Designing a minibinder for a bacterial ECF sigma factor

How does a small protein grip a surface where oily side chains lie among charged ones? Covering a nonpolar group releases water favorably, while burying a charge is costly unless it finds a partner. This is the problem posed by our target, a bacterial RNA polymerase sigma-70 factor of the ECF subfamily.

The target sequence: MERIDEPKESMGDSEGLFRIYYPRLCDFAKRYLMDSDEAEDVVQDAFVAFLEQETYLDIQPNAVKAFLYTTVKNACLNKLRHEKVKTRYHQHNLPPLTDNTYALNSMIHAEVIGEIHKAIQSLPSGCALVVKMGYLEGLKNPQIAEELGISVNTVKSQKQRGLQLLKELLKPATFMLLLSLFS

The starting minibinder, 64 residues long: PPRYVLVMVELRNRVTGRIIRLVGAIEESKRPELEPITRELQAMYDRGATNSQLLERYFPLKAQ

In silico complex, binder last:
Amino acid sequence: MERIDEPKESMGDSEGLFRIYYPRLCDFAKRYLMDSDEAEDVVQDAFVAFLEQETYLDIQPNAVKAFLYTTVKNACLNKLRHEKVKTRYHQHNLPPLTDNTYALNSMIHAEVIGEIHKAIQSLPSGCALVVKMGYLEGLKNPQIAEELGISVNTVKSQKQRGLQLLKELLKPATFMLLLSLFS
Amino acid sequence: PPRYVLVMVELRNRVTGRIIRLVGAIEESKRPELEPITRELQAMYDRGATNSQLLERYFPLKAQ
């Protein structure tokens, strides 16, 4: 931070982590993008996102590494999808995101899902049901409304209220991952 | 060997008005120069410098 006055701690040695992983993440991103400037851009964005969360992150070093690599990989794949749309006829079937990092993604998902389940259990019951149905079970708002016997507008307001409460209950990184995984 | 610290500087995109953030490492002895460095980075950014050019100019990664 330009305001480096108190960089204590969320990962113990953020300068050390940066020195070790920044060049490695750049090399990793270049496998997808083949442009050093674009690779450095996505790695920069990943570190900005991570450091903005540092005061709320209590994550083991391996989970930090997995977060950074997953974030960079997803950003690279999103850039590749956007480039295909810009430069050639749009294809309706992009390859699914199946890769050799599945174990890392599974580890992140398990920790995130556990934290999310705990937080949902602490919500008021109306919000908890709507959030579970929408975000975990994939039901659309009209389906939720029909199942619960409430209006679609009530479902929307309960979802918004539930997300507000989850933002306060979840670690910021978990909340950001929730939004990216279920959007 | 000099001690390094991690810094994050904020630059303004003159076209969009958005703030971008740039992360780099500088020598701790150069921390008081961060404000003039940020002004120079802003000027380079205004002229269209890429993040890589900005980083190479003021936050080079040293050999490990």

Every structure and binding outcome here is computed, and none is measured in a laboratory.

At the outset, the binder's strands lay L6, M8 and V23 across the target's F18, V48 and L51. The binder's second helix faces the target's D37, E40, D41 and Q44. Each step edits the best design so far, which we call the template.

Problem: How does A25L, on the binder's second strand, fare against the target compared with the template?

Solution: It is predicted to fare far better. The alanine only grazes the target's F18, whereas leucine rests against target E15, F18 and R19. The longer side chain probably fills empty space, covering the aromatic ring and the carbon stems of its charged neighbors. Elsewhere, binder K62 gains a salt bridge to target E40, while binder L22, V23 and S52 give up some contact. A25L enters the template.

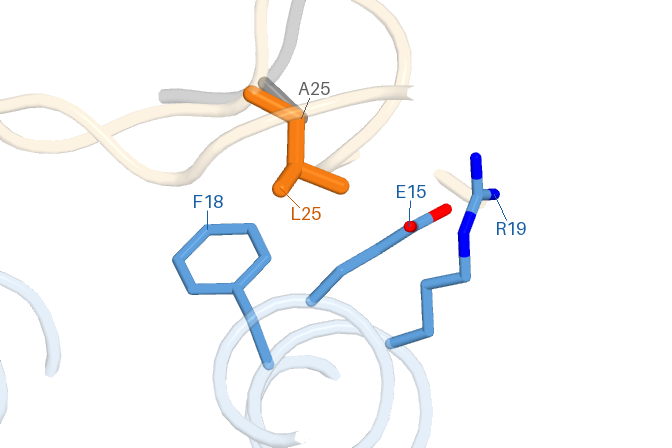
A25L beside target E15, F18 and R19, with the old side chain gray, the new one orange and target residues blue. Dashes in these pictures mark polar contacts in a single prediction; a bond that most other predictions lack is treated as absent in the text.

Problem: With L6F on the first strand and L61S in the terminal loop, is the variant a tighter or a looser binder than the template?

Solution: Looser, by prediction. Phenylalanine meets the same target residues as leucine, S14, F18 and L51. Binder position 61 trades a faint touch on target R19 for faint touches on Y22 and E40. These contacts do not explain the loss, and the template stands.

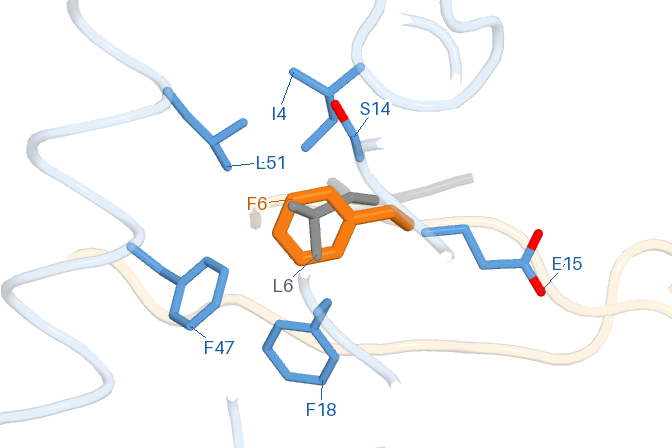
L6F among target S14, F18, F47 and L51.

Problem: What is the expected binding outcome of L6V, E33R, S52F and K62L together?

Solution: Probably much diminished binding. In a shifted pose, the shorter V6 keeps target S14 but misses F18 and L51. Binder K62 lies against target F18 and Y22 and pairs with E40, while its replacement finds no steady partner. On the binder's helices, position 33 stays out of contact and position 52 stays marginal. The losses at 6 and 62 are plausible causes, but neither is isolated.

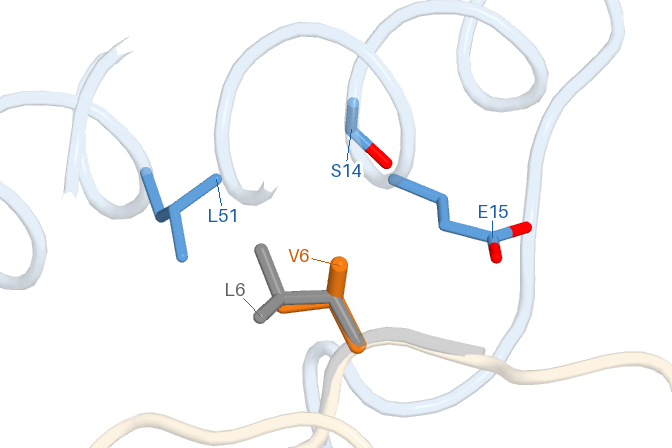
L6V near target S14, E15 and L51, with the old binder laid onto the new pose.

Problem: How does a variant carrying L6K, R31M, L55V and K62E compare with the template?

Solution: It fares far worse in the prediction, and no reliable bound arrangement emerges, so we must reason from the old contacts. L6K brings a charge to the target's oily F18 and L51. K62E puts an acid opposite target E40, and L55V shortens a side chain resting on target E40 and Q44. Any of these could hurt. Binder R31 has only a glancing contact with target P7 and E9 to lose.

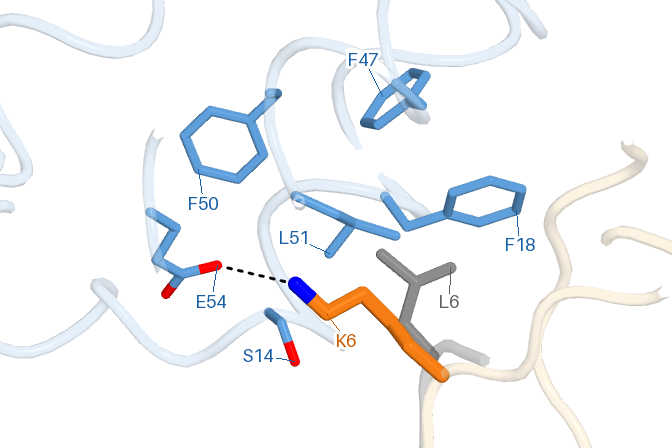
L6K with target S14, F18, F47 and L51.

Problem: Does L55F alone, on the second helix, make a tighter or a looser binder than the template?

Solution: A much looser one is predicted. Leucine nestles against the target's E40 and Q44, presumably along their methylene groups, but the phenylalanine variant cannot be placed with confidence. Both side chains are hydrophobic, which suggests that size and shape matter at this spot.

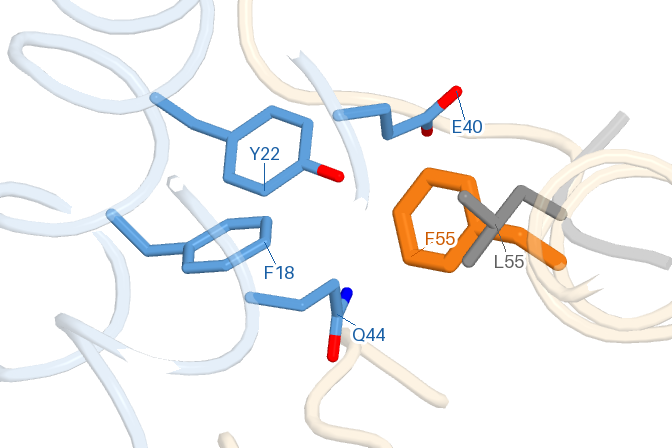
L55F with target F18, Y22, E40 and Q44.

Problem: What binding outcome should we expect from L55Q with K62R?

Solution: Binding is expected to fall sharply. No dependable pose shows what becomes of the contacts both positions make around target E40. Arginine preserves lysine's charge, whereas glutamine makes a nonpolar position polar. That casts suspicion on L55Q, although this step cannot separate the two.

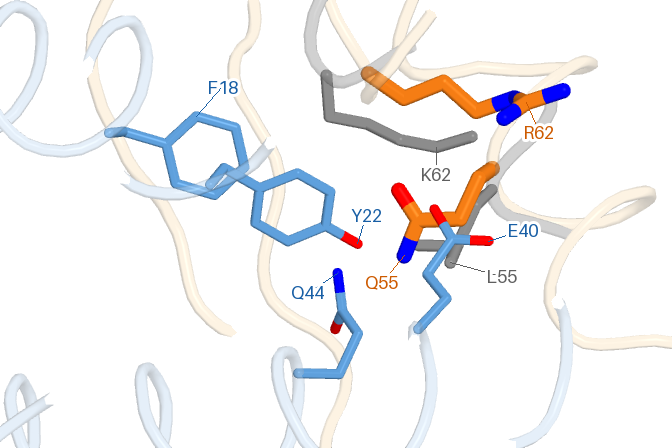
K62R and L55Q near target F18, Y22, E40 and Q44, with the variant laid onto the earlier design's pose.

Problem: How does the combination of V7T, L25V, L61F and K62Y fare beside the template?

Solution: It is computed to fare worse. The pose shifts, and binder F61 settles on target R19 and Y22. Binder Y62 leaves the lysine's site for target I120, Q121 and K132, with a hydrogen bond to H117. However, binder V25 no longer reaches target R19, and binder L55 loses target E40 and Q44. Position 7 makes no steady contact either way. The new contacts apparently fail to repay the lost ones.

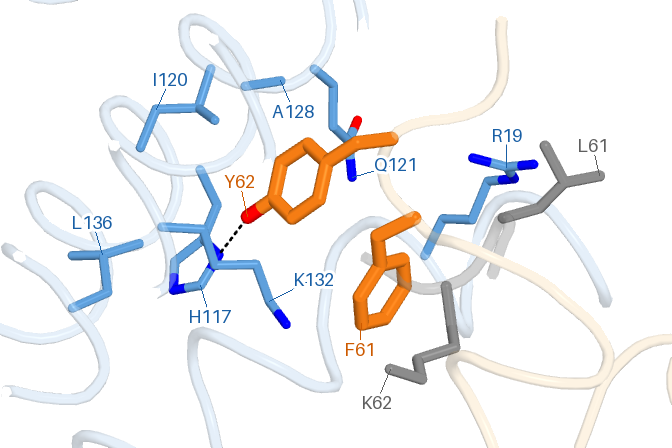
K62Y and L61F with target R19, H117, I120, Q121 and K132, the old binder laid onto the new pose.

Problem: Relative to the template, is the L55N variant tighter or looser on the target?

Solution: Far looser, as modelled. Leucine's packing on target E40 and Q44 gives way to an uncertain pose. An amide might seem a natural partner for those polar residues, but asparagine is costly to strip of water and probably cannot replace leucine's nonpolar surface.

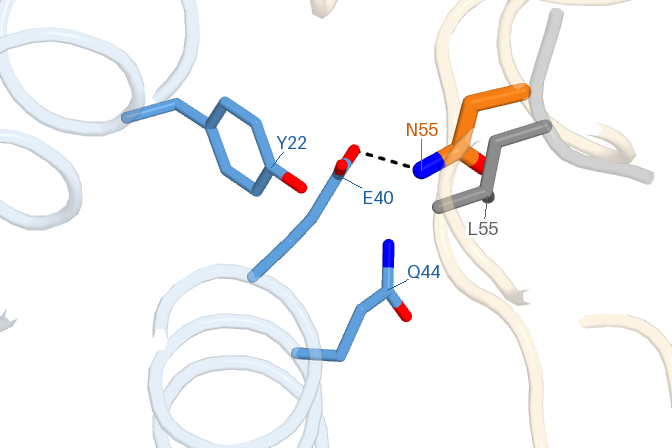
L55N beside target Y22, E40 and Q44.

Problem: What is the expected effect on binding of L6V, L25Y, R31I and K62Y?

Solution: Probably a large loss. Binder Y25 keeps leucine's partners and adds a hydrogen bond to target R19. As the pose moves, binder Y62 again goes to the region of target H117, giving up the salt bridge, and binder I31 has no steady contact. Binder V6 once more misses target F18 and L51, hinting that valine is too short, though the blame may be shared.

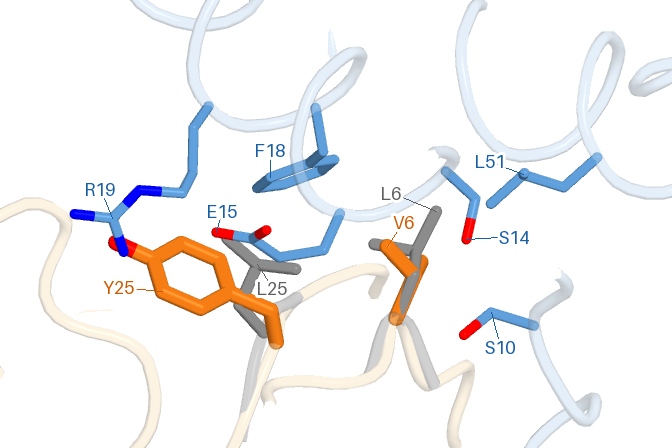
L6V and L25Y with target S14, E15, F18, R19 and L51, the old binder laid onto the new pose.

Problem: How does L6Y by itself fare compared with the template?

Solution: Far worse, the prediction says, with no trustworthy placement on the target. Leucine fits among target S14, F18 and L51. Tyrosine brings a broad, rigid ring and a hydroxyl that needs a partner, and this largely oily site may be unable to accommodate them.

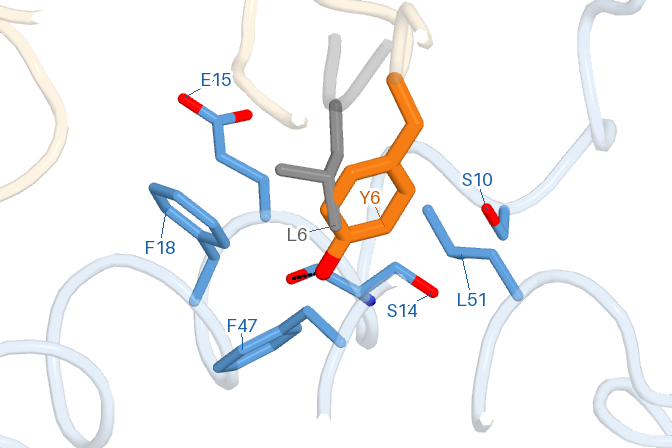
L6Y among target S14, F18, F47 and L51.

Problem: Do L25H, S52H, L55S and K62R tighten or loosen the template's hold?

Solution: They are predicted to loosen it greatly. In an altered pose, binder H25 and H52 form hydrogen bonds to target E15 and E40, respectively. Yet H25 loses target R19, binder S55 only brushes the surface that leucine covers, and binder R62 has no lasting partner. The added hydrogen bonds seem a poor exchange for the packing and the salt bridge.

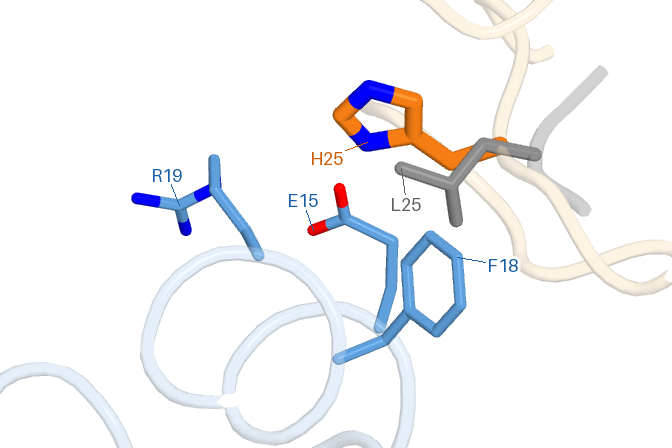
L25H against target E15, F18 and R19.

Problem: What should we expect for binding from K62L and Q64M, both in the terminal loop?

Solution: Binding is expected to improve. Binder L62 gives up the salt bridge to target E40 but stays on the rings of F18 and Y22, which suit a nonpolar side chain. Position 64, previously free, now lightly touches target R19, Q121, L129 and K132. The pose shifts, and binder V23 exchanges target V48 for F18. Neither edit can claim the gain alone, and both join A25L in the template.

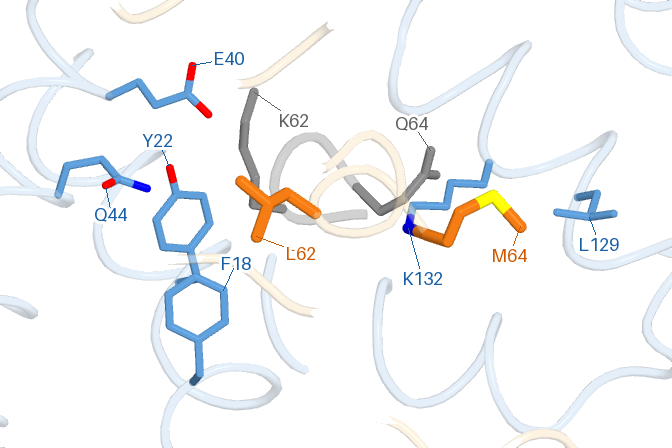
K62L and Q64M with target F18, Y22, E40, L129 and K132, the old binder laid onto the new pose.

Problem: How does L25Q fare against the target compared with this template?

Solution: It is predicted to fare far worse. Leucine covers target E15, F18 and R19, while the glutamine variant finds no convincing pose. Glutamine has ample length, so the likely fault is its polar tip in a place where leucine shields an aromatic ring.

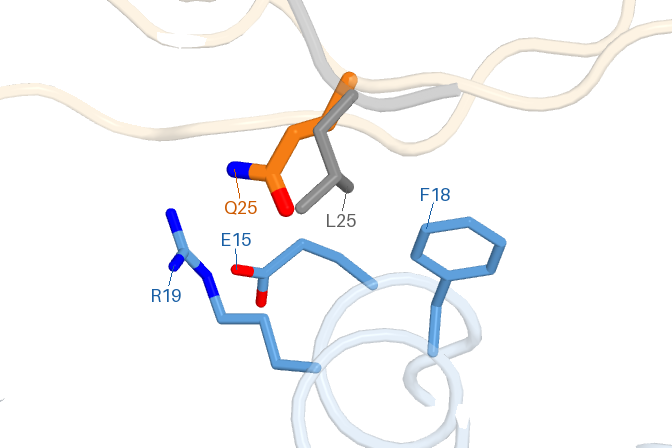
L25Q near target E15, F18 and R19, with the variant laid onto the earlier design's pose.

Problem: Is a variant with M8W, G24N, L62M and A63L a tighter or a looser binder than the template?

Solution: Much looser, as computed. Binder W8 retains target V48 and L51 and spreads onto K8, E9, S10 and E52, pairing backbones with target K8 as the pose changes. Binder N24, like the glycine, only skims target F18. Meanwhile binder M62 loses target Y22, and position 63 loses its faint touch on target K132. The contacts do not clearly explain so large a drop.

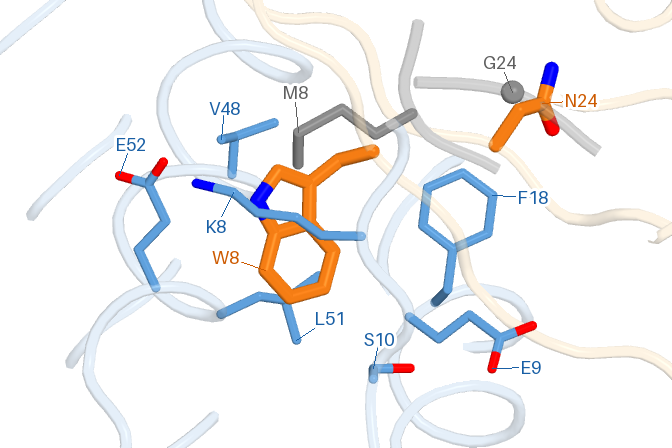
M8W and G24N with target K8, S10, F18, V48 and L51.

Problem: What is the expected binding outcome of V23L, on the second strand?

Solution: Probably greatly diminished binding. Leucine keeps valine's contact with target F18 and its backbone hydrogen bond to Q44, and adds target F47, V48 and L51. But binder L6 comes off target L51, and binder R21 loses its packing against target E52. The larger side chain may crowd its neighbors away, and valine also generally suits a strand better.

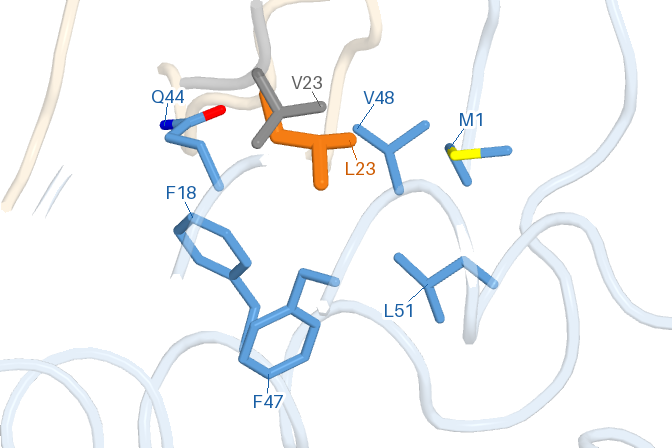
V23L among target F18, Q44, F47, V48 and L51.

Problem: How do Y4R, R31L, N51R and L62R together fare compared with the template?

Solution: They are predicted to fare better. Where binder N51 makes a hydrogen bond to target D41, arginine forms salt bridges with D41 and D45. In a shifted pose, binder R62 leaves target F18 and Y22, lies along L129 and M133, and pairs with E137 and E147. Binder position 31, previously free, now leans on target R3. Binder R4 replaces tyrosine's packing on target R19 with a potentially repulsive like charge. Matching the acidic patches plausibly outweighs this, though no edit is tested alone. All four are kept.

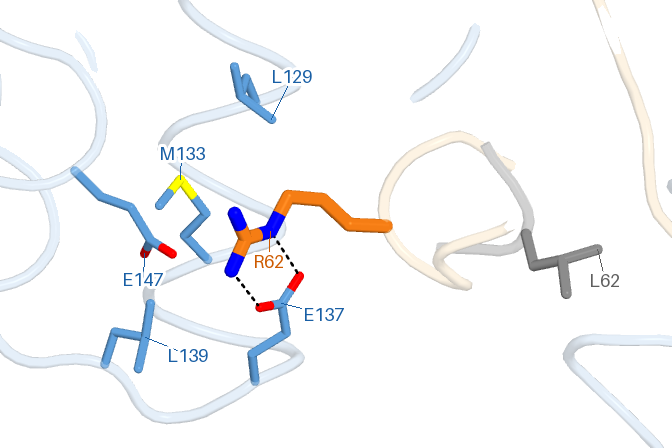
L62R with target L129, M133, E137 and E147, the old binder laid onto the new pose.

The best design overall carries Y4R, A25L, R31L, N51R, K62R and Q64M. Its modelled interface is confident, and it is predicted to bind far better than the start.

Its sequence: PPRRVLVMVELRNRVTGRIIRLVGLIEESKLPELEPITRELQAMYDRGATRSQLLERYFPLRAM

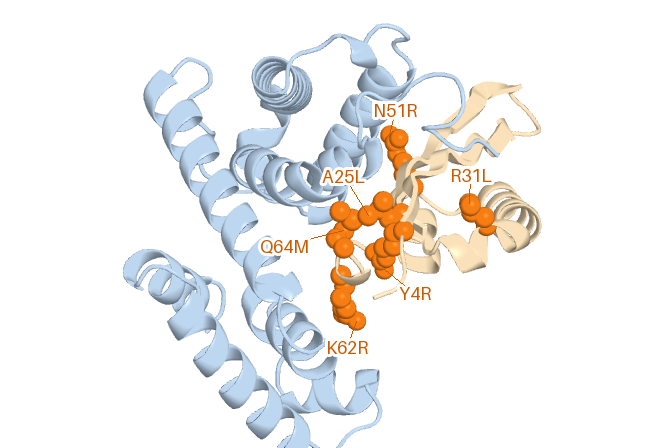
The whole final complex, with the target pale blue, the binder pale orange and side chains that differ from the start as orange spheres.

So what does this target want? The predictions favor a closely fitted aliphatic core on the binder: L25 over target E15, F18 and R19, L6 and V23 around target F18 and L51, and L55 against target E40 and Q44. Single edits support each of these choices. Binder M8 on target L51 and the salt bridge from binder R21 to target E52 complete this face, though neither is tested alone.

Around that core, on evidence from combined edits only, the predictions favor arginine at binder position 51 for target D41 and D45, and methionine at 64, which ends up against target F18 and Y22. Position 62 can offer leucine to those same rings or arginine to target E137 and E147, although arginine does not rescue variants that also replace L55.

The predictions argue against aromatic rings at binder positions 6 and 55, small or polar replacements at 6, 25 and 55, and leucine at 23. They favor preserving the fit of the core over collecting extra contacts at its expense.